# Side-chain swaps in an antibody against tubulin-specific chaperone A

A helical surface that mixes nonpolar side chains with long, charged ones poses a chemical problem: a binder has to cover the greasy patches without stranding charges away from water. The site studied here, on tubulin-specific chaperone A from Araneus ventricosus, was such a surface, and the binder was an antibody Fv. All structures and binding effects described here were predicted by computation, and none was measured in a laboratory.

Target sequence: MTSETEITTLNRKRGNIKSQITKLANAVMDKAEHSIPKLQAQLDVVSKLQEKFELLKNDYYKITNQTEFAEVESSLDSVEDDLLN

Starting Fv: VH: EVQLVQSGAEVKKPGSSVKVSCKASGGSSFDYRDNWVRQAPGQGLEWMGGILLFLDIVNYAQKFQGRVTITADESTSTAYMELSSLRSEDTAVYFCARESLLPGLDRYIWGQGTMVTVSS VL: QSVLTQPPSASGTPGLRVTISCSGSSSYIALFHLNWYQHLPGTAPKLLIHSNRPRSSGVPDRFSGSKSGTSASLAISGLQSEDEADYYCAAGFILFAFDVFGGGTKLTVL

Computed backbone of the complex, before any changes:
């Protein structure tokens, strides 16, 4: 409902994604060789996490752009960096 | 064009620490993942660690675990790498590199390098 | 000790094609995206190939990357004298905040 509630929800989602990524990274960086079925399962998890990450990032940009848009009239980033579209 | 500007060359004594900075010429810290890579004389490129500030994830190469600290300051678009307990074999050029998180335009850019010399 | 293995050197003739290999464990090759960097001594490395195949902006199309099984390759066609450099493969994934570099290949153009 409020901006603070939205930020709190997004922070919880970020914490959940970070936890899932950390667990996957530990499993993948294990020095033991992986079977082909295990590798396929890990690839599926990676794809889903990357999709969740992109969605979360876009949701953060919506909130921060609304706030920063109101405050960022006096300066410009480089054209290449500022093209978040 | 985004550029990464690193702090200047340093001469350090064994046992001391060095902190190298890497400032981006724009963009949000949420837009990037930063890496630290070094090259000692006559050696190849060696990854030291990286930081993904958006998710608060930091990883270090095992060789440097316990001696390296990587941080970022999103308000200044600056990343830092600090290496402690310096030895002569830590003499190297230290690079920061930044990978863009922005969709549709992948960039992986490098700073100019910072020479760190460890000698008595 | 590099977990990605590259030949320490390669050579090629101007105008012809050269291939540089990169091999490693199934985790690093199969799961992670491969990047290729060109490094001229005294300069910063330059990204050539990212995410296995796409060329970085401004990289000529005579540079190409491929990945198959547990190995990856950088191919340079129409070889030019300015292509003489060190070439590195690296494996990583942006969400994990790490990269692993191969030992590098010194390419000589004769």
């Amino acid at each position: 409902m409020t901006s603070e509630t939205e930020i709190t929800t997004l922070n919880r989602k970020r914490g959940n994604i970070k936890s899932q990524i950390t667990k996957l990274a530990n499993a993948v960086m294990d020095k033991a060789e992986h079977s082909i079925p295990k590798l396929q399962a890990q690839l599926d998890v990676v794809s889903k996490l990357q999709e969740k990450f992109e969605l979360l990032k876009n949701d953060y940009y919506k909130i921060t752009n609304q706030t920063e848009f109101a405050e960022v009239e006096s300066s410009l980033d480089s054209v290449e960096d500022d093209l978040l579209n | 064009e985004v550029q990464l500007v690193q702090s200047g060359a340093e001469v350090k004594k064994p046992g001391s620490s060095v902190k190298v900075s890497c400032k981006a010429s724009g963009g949000s810290s949420f837009d990037y993942r930063d890496n630290w890579v070094r090259q000692a004389p006559g050696q190849g490129l060696e990854w030291m660690g990286g930081i993904l500030l958006f998710l608060d994830i930091v990883n270090y190469a095992q060789k440097f675990q316990g001696r390296v600290t990587i941080t970022a300051d999103e308000s200044t678009s600056t990343a830092y790498m600090e290496l402690s307990s310096l030895r002569s074999e830590d003499t190297a050029v230290y690079f920061c590199a930044r990978e863009s998180l922005l969709p549709g335009l992948d960039r992986y850019i490098w700073g100019q390098g910072t020479m760190v010399t460890v000698s008595s | 000790q590099s977990v990605l293995t590259q030949p320490p050197s390669a050579s090629g003739t101007p105008g012809l094609r050269v291939t540089i290999s990169c091999s490693g464990s199934s985790s690093y090759i199969a799961l992670f995206h491969l990047n290729w960097y060109q490094h001229l001594p005294g300069t910063a490395p330059k990204l050539l190939i990212h995410s296995n195949r796409p060329r970085s902006s401004g990289v000529p199309d005579r540079f190409s990357g491929s990945k198959s099984g547990t190995s990856a390759s950088l191919a340079i066609s129409g070889l030019q004298s300015e292509d003489e450099a060190d070439y590195y493969c690296a494996a990583g994934f942006i969400l994990f905040a790490f990269d692993v570099f191969g030992g590098g290949t010194k390419l000589t153009v004769l």

Residues were numbered sequentially along each chain, not by an antibody convention. Each step was built on, and compared with, the best design so far, called the incumbent.

## Step 1: light-chain F98Y

Light-chain Phe98, in CDR-L3, rested against target Met29. With tyrosine there, the design ranked about the same, and the swap was not kept. Tyr98 still met Met29, suggesting that the hydroxyl was tolerated but added little. The pose shifted, moving light-chain Leu31 from target Leu39 to Val46.

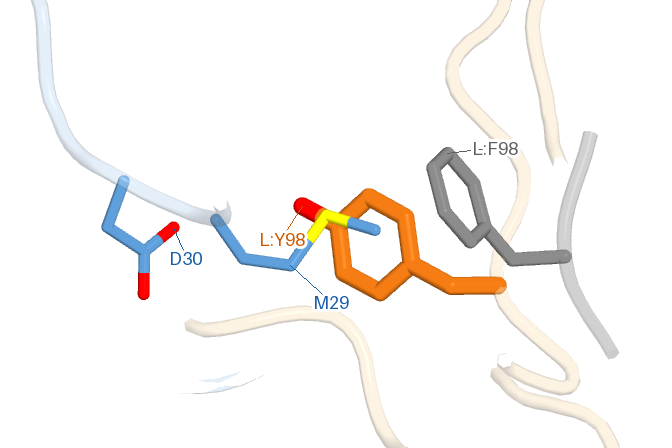
Light-chain F98Y near target Met29 and Asp30, with the old side chain gray, the new one orange and target residues blue. Each close-up shows one of several predicted models, with close polar atoms joined by dashes; some don't hold up in repeat predictions, and the text doesn't count them.

## Step 2: light-chain F32I

Isoleucine replaced light-chain Phe32, a CDR-L1 residue that lay against target Val28. The variant came out behind in the prediction and was dropped. It had no reliable pose; possibly the shorter, branched side chain could not cover the valine as the ring had.

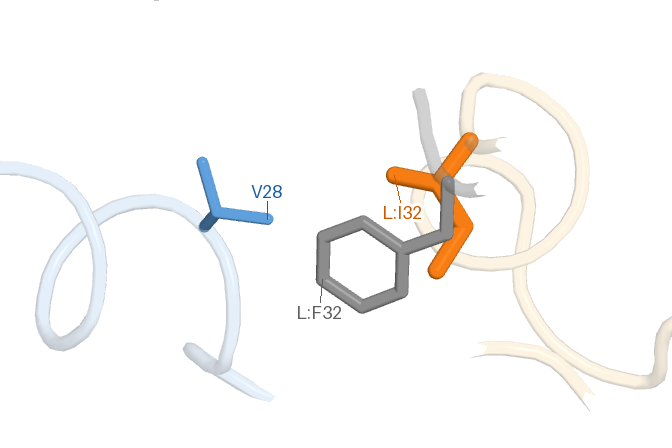
Light-chain F32I, overlaid on the incumbent's pose, with target Val28.

## Step 3: heavy-chain Y32S

Heavy-chain Tyr32, in CDR-H1, had no consistent contact with the target. Swapping it for serine gave a predicted loss, so tyrosine stayed. The variant could not be placed with confidence, and direct contacts did not explain why. The ring may have supported the loop's shape.

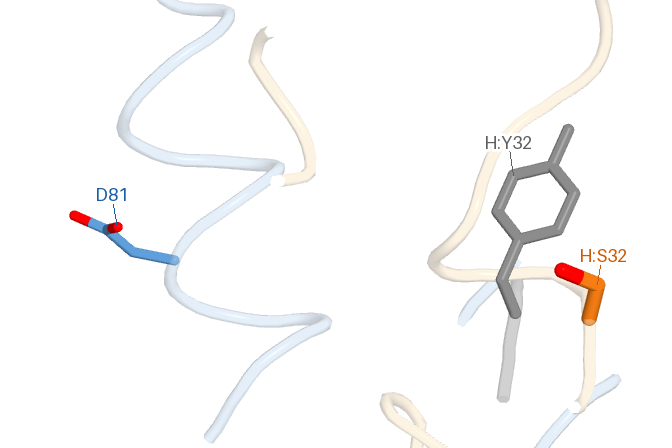
Heavy-chain Y32S with target Asp81.

## Step 4: heavy-chain L55G / light-chain L95V

Heavy-chain Leu55, in CDR-H2, touched target Arg14, Ile17 and Phe53, while light-chain Leu95, in CDR-L3, touched target Ile21, Gln50 and Phe53. With glycine and valine in their places, the design ranked far worse and was discarded. No dependable pose emerged. Both swaps probably removed packing around target Phe53, but their shares of the loss could not be separated.

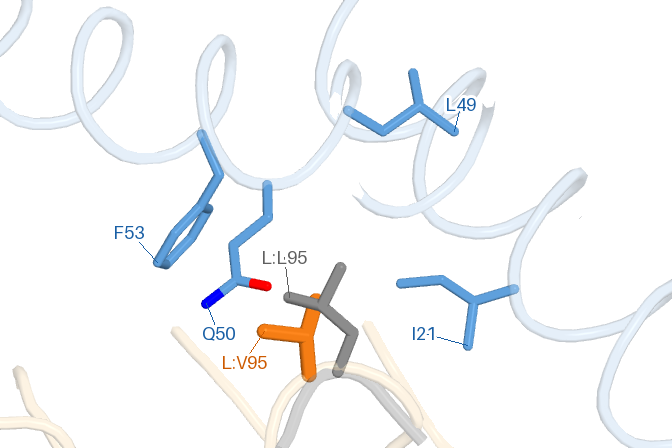
Light-chain L95V with target Ile21, Leu49, Gln50 and Phe53.

## Step 5: light-chain L95N

Light-chain Leu95 alone was changed, putting asparagine where leucine had met target Ile21, Gln50 and Phe53. This was predicted to diminish binding greatly, and the incumbent stood. The binding geometry became uncertain. Since asparagine is not much smaller than leucine, a likely cause was its polar amide, which is costly to bury against nonpolar groups.

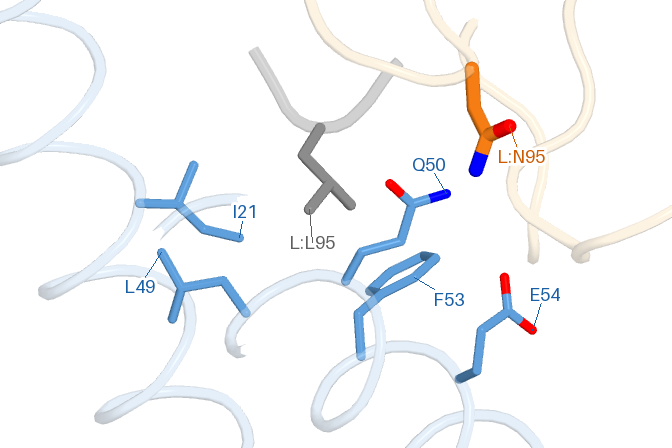
Light-chain L95N, overlaid on the incumbent's pose, with target Ile21, Leu49, Gln50, Phe53 and Glu54.

## Step 6: light-chain F93N

Light-chain Phe93, which leaned on target Val46 and Gln50 from CDR-L3, became asparagine. The prediction was essentially level, and phenylalanine stayed. In a shifted pose, Asn93 only grazed Val46, while light-chain Leu95 reached target Leu49. The ring appeared dispensable, or the rearrangement made up for its absence.

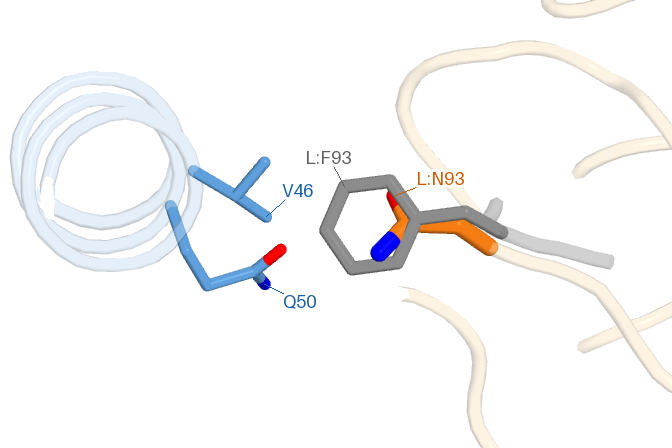
Light-chain F93N with target Val46 and Gln50.

## Step 7: light-chain S26T

Threonine added a methyl group at light-chain Ser26, a CDR-L1 residue with no regular target partner. The ranking hardly moved, and the swap was left behind. Thr26 contacted target Leu39, but heavy-chain Leu55 lost touch with target Ile17, so the two changes may have offset each other.

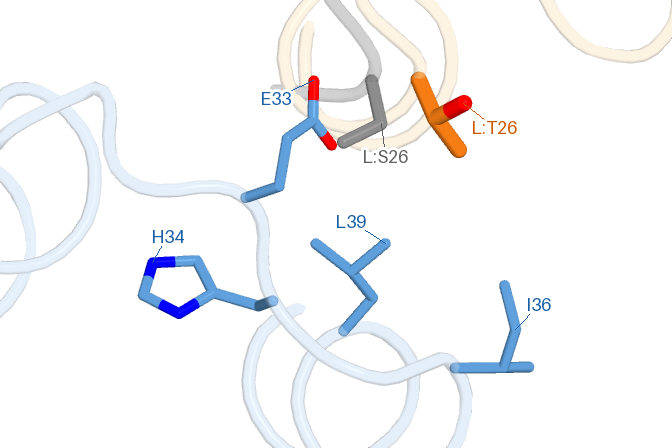
Light-chain S26T with target Glu33, His34, Ile36 and Leu39.

## Step 8: heavy-chain D56M

Heavy-chain Asp56, in CDR-H2, held target Lys18 through a salt bridge and a backbone hydrogen bond. Methionine there came out about even in the prediction and was not adopted. It kept the backbone bond and lay against target Glu73, Leu76 and Asp77. Either this packing replaced the salt bridge's contribution, or the charge pair had been worth little.

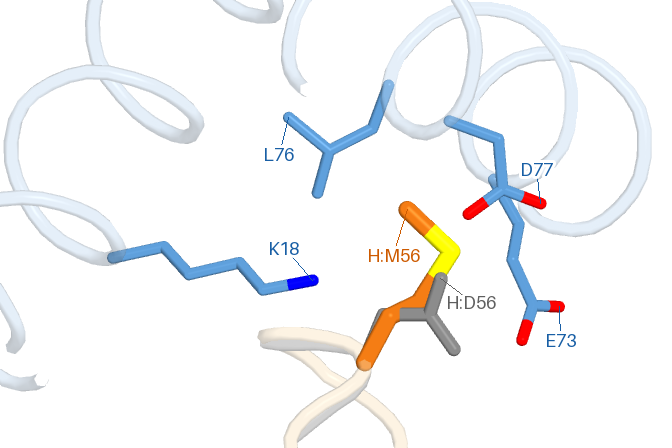
Heavy-chain D56M, with the old binder overlaid on the new pose, beside target Lys18, Glu73, Leu76 and Asp77.

## Step 9: light-chain I94F

Light-chain Ile94, in CDR-L3, made no persistent target contact and was swapped for phenylalanine. The result was a predicted gain, and this design became the incumbent. Phe94 had no steady partner either, but heavy-chain Phe30 now met target Tyr61, and heavy-chain Asp31 met target Lys57. Local contacts offered no explanation; the ring may have adjusted how the loops sat.

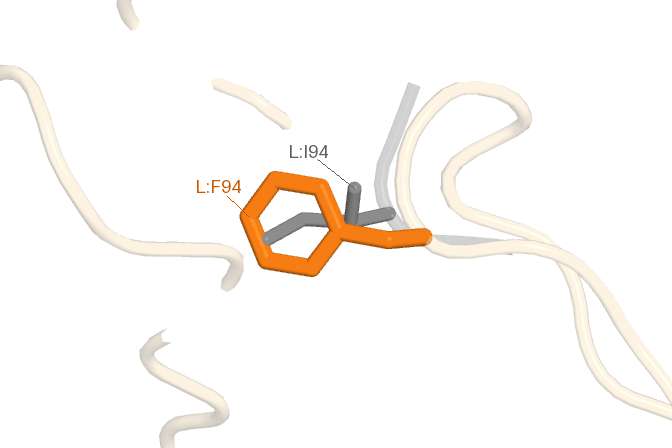
Light-chain I94F, with no target residue close enough to be drawn.

## Step 10: heavy-chain D56E

Glutamate lengthened heavy-chain Asp56, the partner of target Lys18, by one methylene. No clear change was predicted, so aspartate remained. Both the salt bridge and the backbone bond survived, suggesting that either acid could serve. Elsewhere, heavy-chain Phe54 traded packing on target Lys57 for Arg14, light-chain Ser27 hydrogen-bonded to target His34, and light-chain Leu31 reached target Gln42.

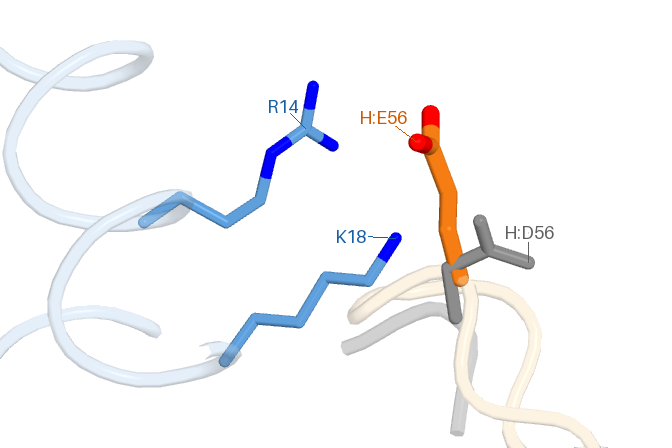
Heavy-chain D56E with target Arg14 and Lys18.

## Step 11: light-chain L95D

Aspartate took the place of light-chain Leu95 beside target Ile21, Gln50 and Phe53. The variant fell far behind in the prediction and was set aside. No trustworthy pose was found. A carboxylate would presumably have had to shed its water here with no opposite charge to compensate.

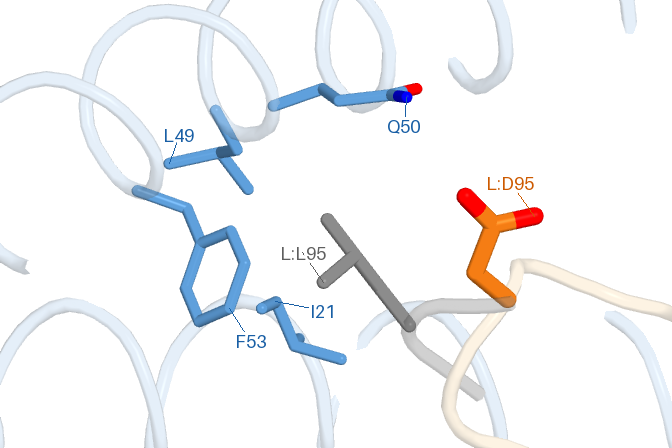
Light-chain L95D, overlaid on the incumbent's pose, with target Ile21, Leu49, Gln50 and Phe53.

## Step 12: heavy-chain I57P / light-chain F98M

Heavy-chain Ile57, in CDR-H2 against target Lys18 and Ile21, became proline, and light-chain Phe98, against target Met29, became methionine. A large predicted loss followed, and neither swap was kept. The complex could not be modelled reliably. Proline may have distorted its loop, or flexible methionine may have packed less well than a ring, but neither was tested alone.

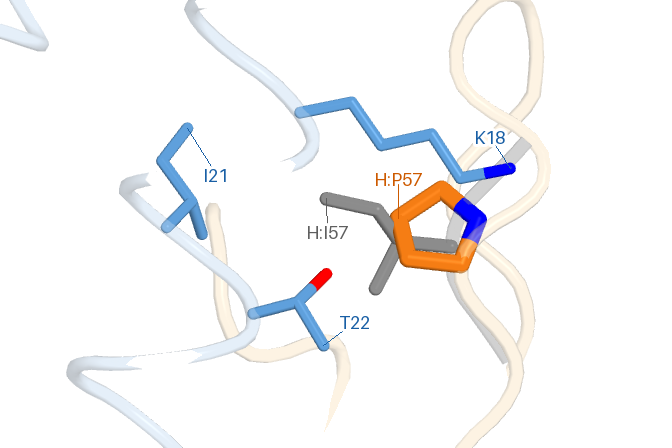
Heavy-chain I57P, overlaid on the incumbent's pose, with target Lys18, Ile21 and Thr22.

## Step 13: light-chain L95P

Light-chain Leu95, in contact with target Ile21, Gln50 and Phe53, was swapped for proline. The design ranked far worse, leaving the incumbent in place. Its pose was unresolved. Proline is nonpolar but short and restricts the backbone, so the position seemed to need leucine's reach or conformation as well as its greasiness.

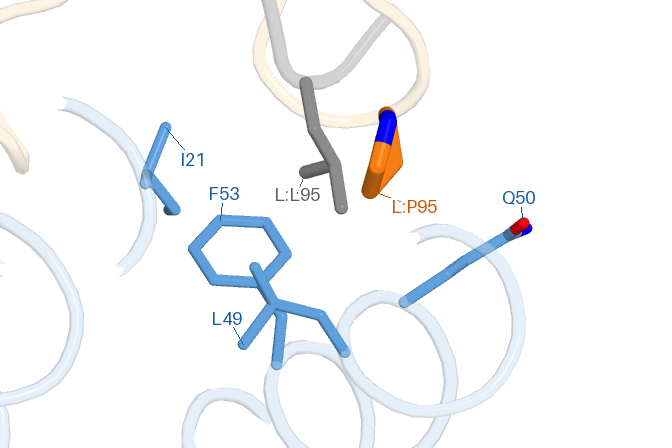
Light-chain L95P with target Ile21, Leu49, Gln50 and Phe53.

## Step 14: heavy-chain L55F

In the incumbent, heavy-chain Leu55 touched target Arg14 and Phe53. Phenylalanine there was predicted to boost binding and was carried forward alongside light-chain I94F. Phe55 kept both contacts, spread onto target Ile17, Lys18 and Ile21, and made a backbone hydrogen bond to Lys18. The broader ring probably filled the space between the helices more fully. Heavy-chain Asp56 lost its salt bridge to Lys18, another sign that this charge pair was expendable.

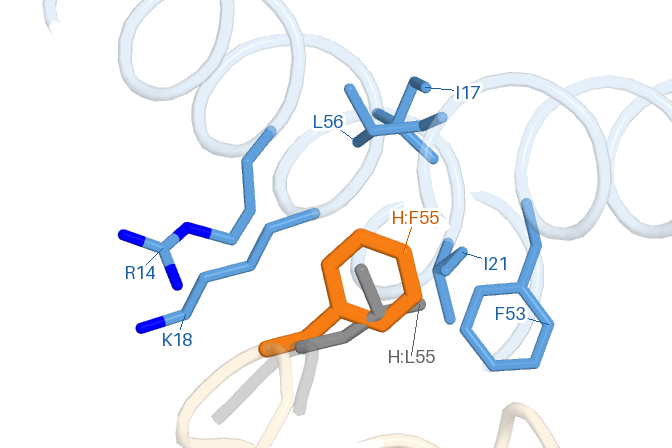
Heavy-chain L55F with target Arg14, Ile17, Lys18, Ile21, Phe53 and Leu56.

## Step 15: heavy-chain F54Y/I57V

Heavy-chain Phe54, in CDR-H2, sat among target Arg14, Phe53, Leu56, Lys57 and Tyr60, with a backbone hydrogen bond to Arg14. Heavy-chain Ile57 touched target Lys18 and Ile21. Changing them to tyrosine and valine put the design far behind in the prediction, and both swaps were dropped.

Tyr54 retained only Arg14, including the bond, and Leu56, while Val57 retained only Ile21. The pose shifted, and heavy-chain Phe55 and Asp56 lost their backbone bonds to target Lys18. Light-chain Leu31 left target Val28 for Leu39 and Gln40, and light-chain Phe93 gained target Leu43. The added hydroxyl may have fitted poorly, though the shorter valine could also have been responsible.

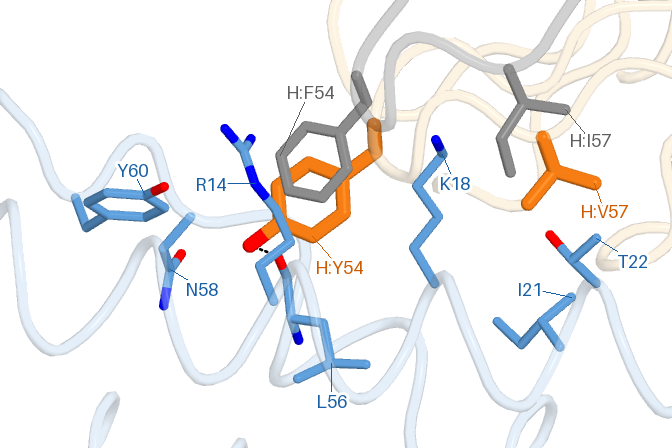
Heavy-chain F54Y/I57V with target residues including Arg14, Lys18, Ile21, Leu56 and Tyr60.

## Step 16: light-chain F96E

Light-chain Phe96, in CDR-L3, covered target Ile21, Leu24 and Ala25. Glutamate in its place was predicted to diminish binding sharply and was rejected. The variant found no convincing pose, probably because these purely hydrocarbon side chains suited a ring and offered nothing to a charge.

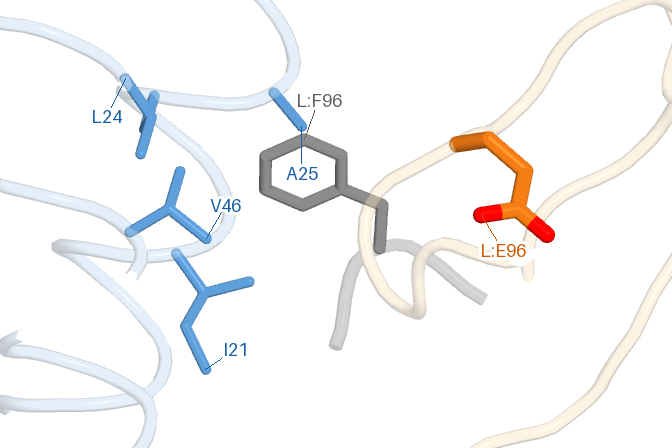
Light-chain F96E, overlaid on the incumbent's pose, with target Ile21, Leu24, Ala25 and Val46.

## Step 17: light-chain A30I/F93H

Light-chain Ala30, in CDR-L1, just brushed target Leu39 and Leu43, and light-chain Phe93 rested on target Val46. With isoleucine and histidine respectively, the design came out ahead in the prediction and became the incumbent. Ile30 packed against Leu39, and His93 preserved the Val46 contact. Fuller nonpolar contact at position 30 was a plausible reason, but the gain could be assigned only to the pair.

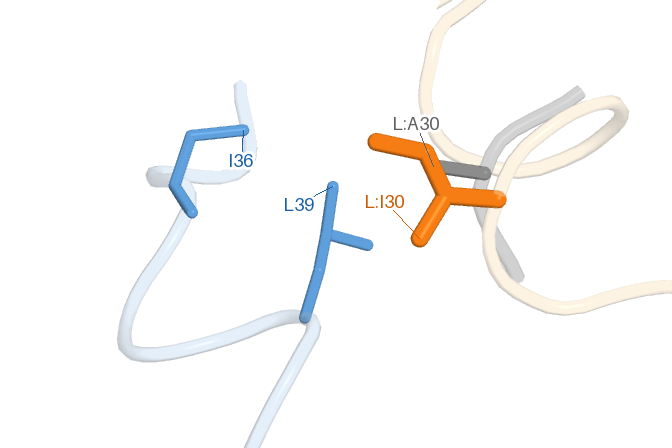
Light-chain A30I with target Ile36 and Leu39.

## Step 18: light-chain Y28I

Light-chain Tyr28, in CDR-L1, lay along target Lys31 and was swapped for isoleucine. The two designs ranked about equally, and tyrosine stayed. Ile28 made no lasting target contact, which suggested that the ring's contact with the lysine had contributed little.

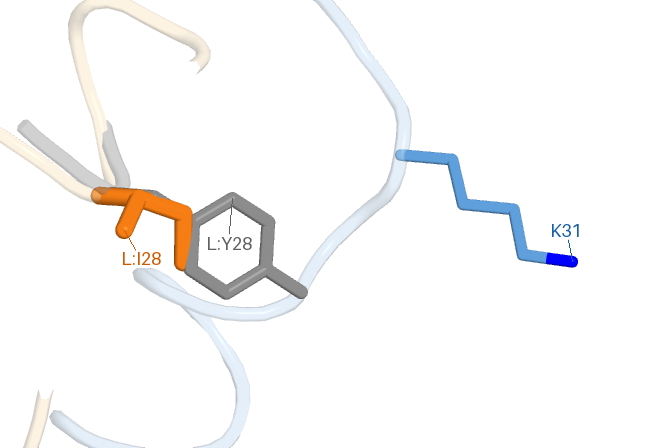
Light-chain Y28I with target Lys31.

## The resulting design: heavy-chain L55F and light-chain A30I/F93H/I94F

The best design overall was the one from step 17. It ranked far better than the start, and its interface was predicted with moderate confidence. In that model, light-chain Phe94 touched target Phe53, and heavy-chain Asp31 formed a salt bridge with target Lys57.

Final Fv: VH: EVQLVQSGAEVKKPGSSVKVSCKASGGSSFDYRDNWVRQAPGQGLEWMGGILLFFDIVNYAQKFQGRVTITADESTSTAYMELSSLRSEDTAVYFCARESLLPGLDRYIWGQGTMVTVSS VL: QSVLTQPPSASGTPGLRVTISCSGSSSYIILFHLNWYQHLPGTAPKLLIHSNRPRSSGVPDRFSGSKSGTSASLAISGLQSEDEADYYCAAGHFLFAFDVFGGGTKLTVL

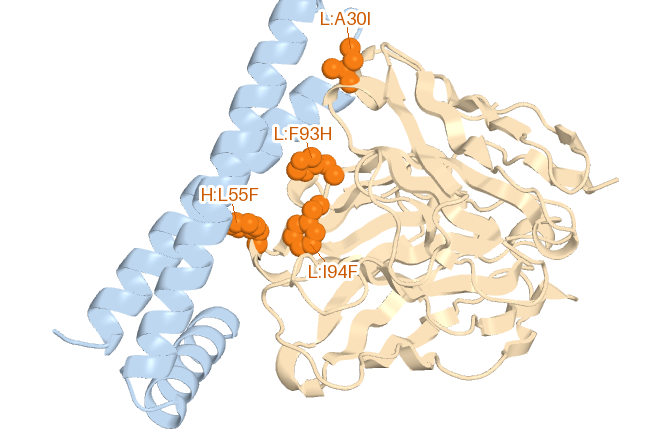
The whole final complex, with the target pale blue, the binder pale orange and side chains that differ from the start as orange spheres.

## What this target wants from a binder

The predictions favored large nonpolar side chains gathered around target Ile21 and Phe53. From CDR-H2, heavy-chain Phe54, Phe55 and Ile57 supplied this packing, backed by backbone hydrogen bonds to target Arg14 and Lys18, and phenylalanine outranked leucine at position 55. From CDR-L3, they favored leucine at light-chain position 95 and phenylalanine at 94 and 96. Farther along the site, they preferred light-chain Phe32 over isoleucine against target Val28, and favored light-chain Ile30 and His93 as a pair.

Heavy-chain position 56 and light-chain positions 26, 28 and 93 tolerated the swaps tried, and light-chain position 98 accepted tyrosine. An added contact or a preserved salt bridge did not by itself bring a predicted gain.

The predictions argued against asparagine, aspartate or proline at light-chain position 95, an acid at light-chain position 96, and trimming heavy-chain Tyr32 to serine despite its lack of steady contact. Glycine at heavy-chain position 55, tyrosine at 54, and proline or valine at 57 also warranted caution, though each was seen only in combination with another swap.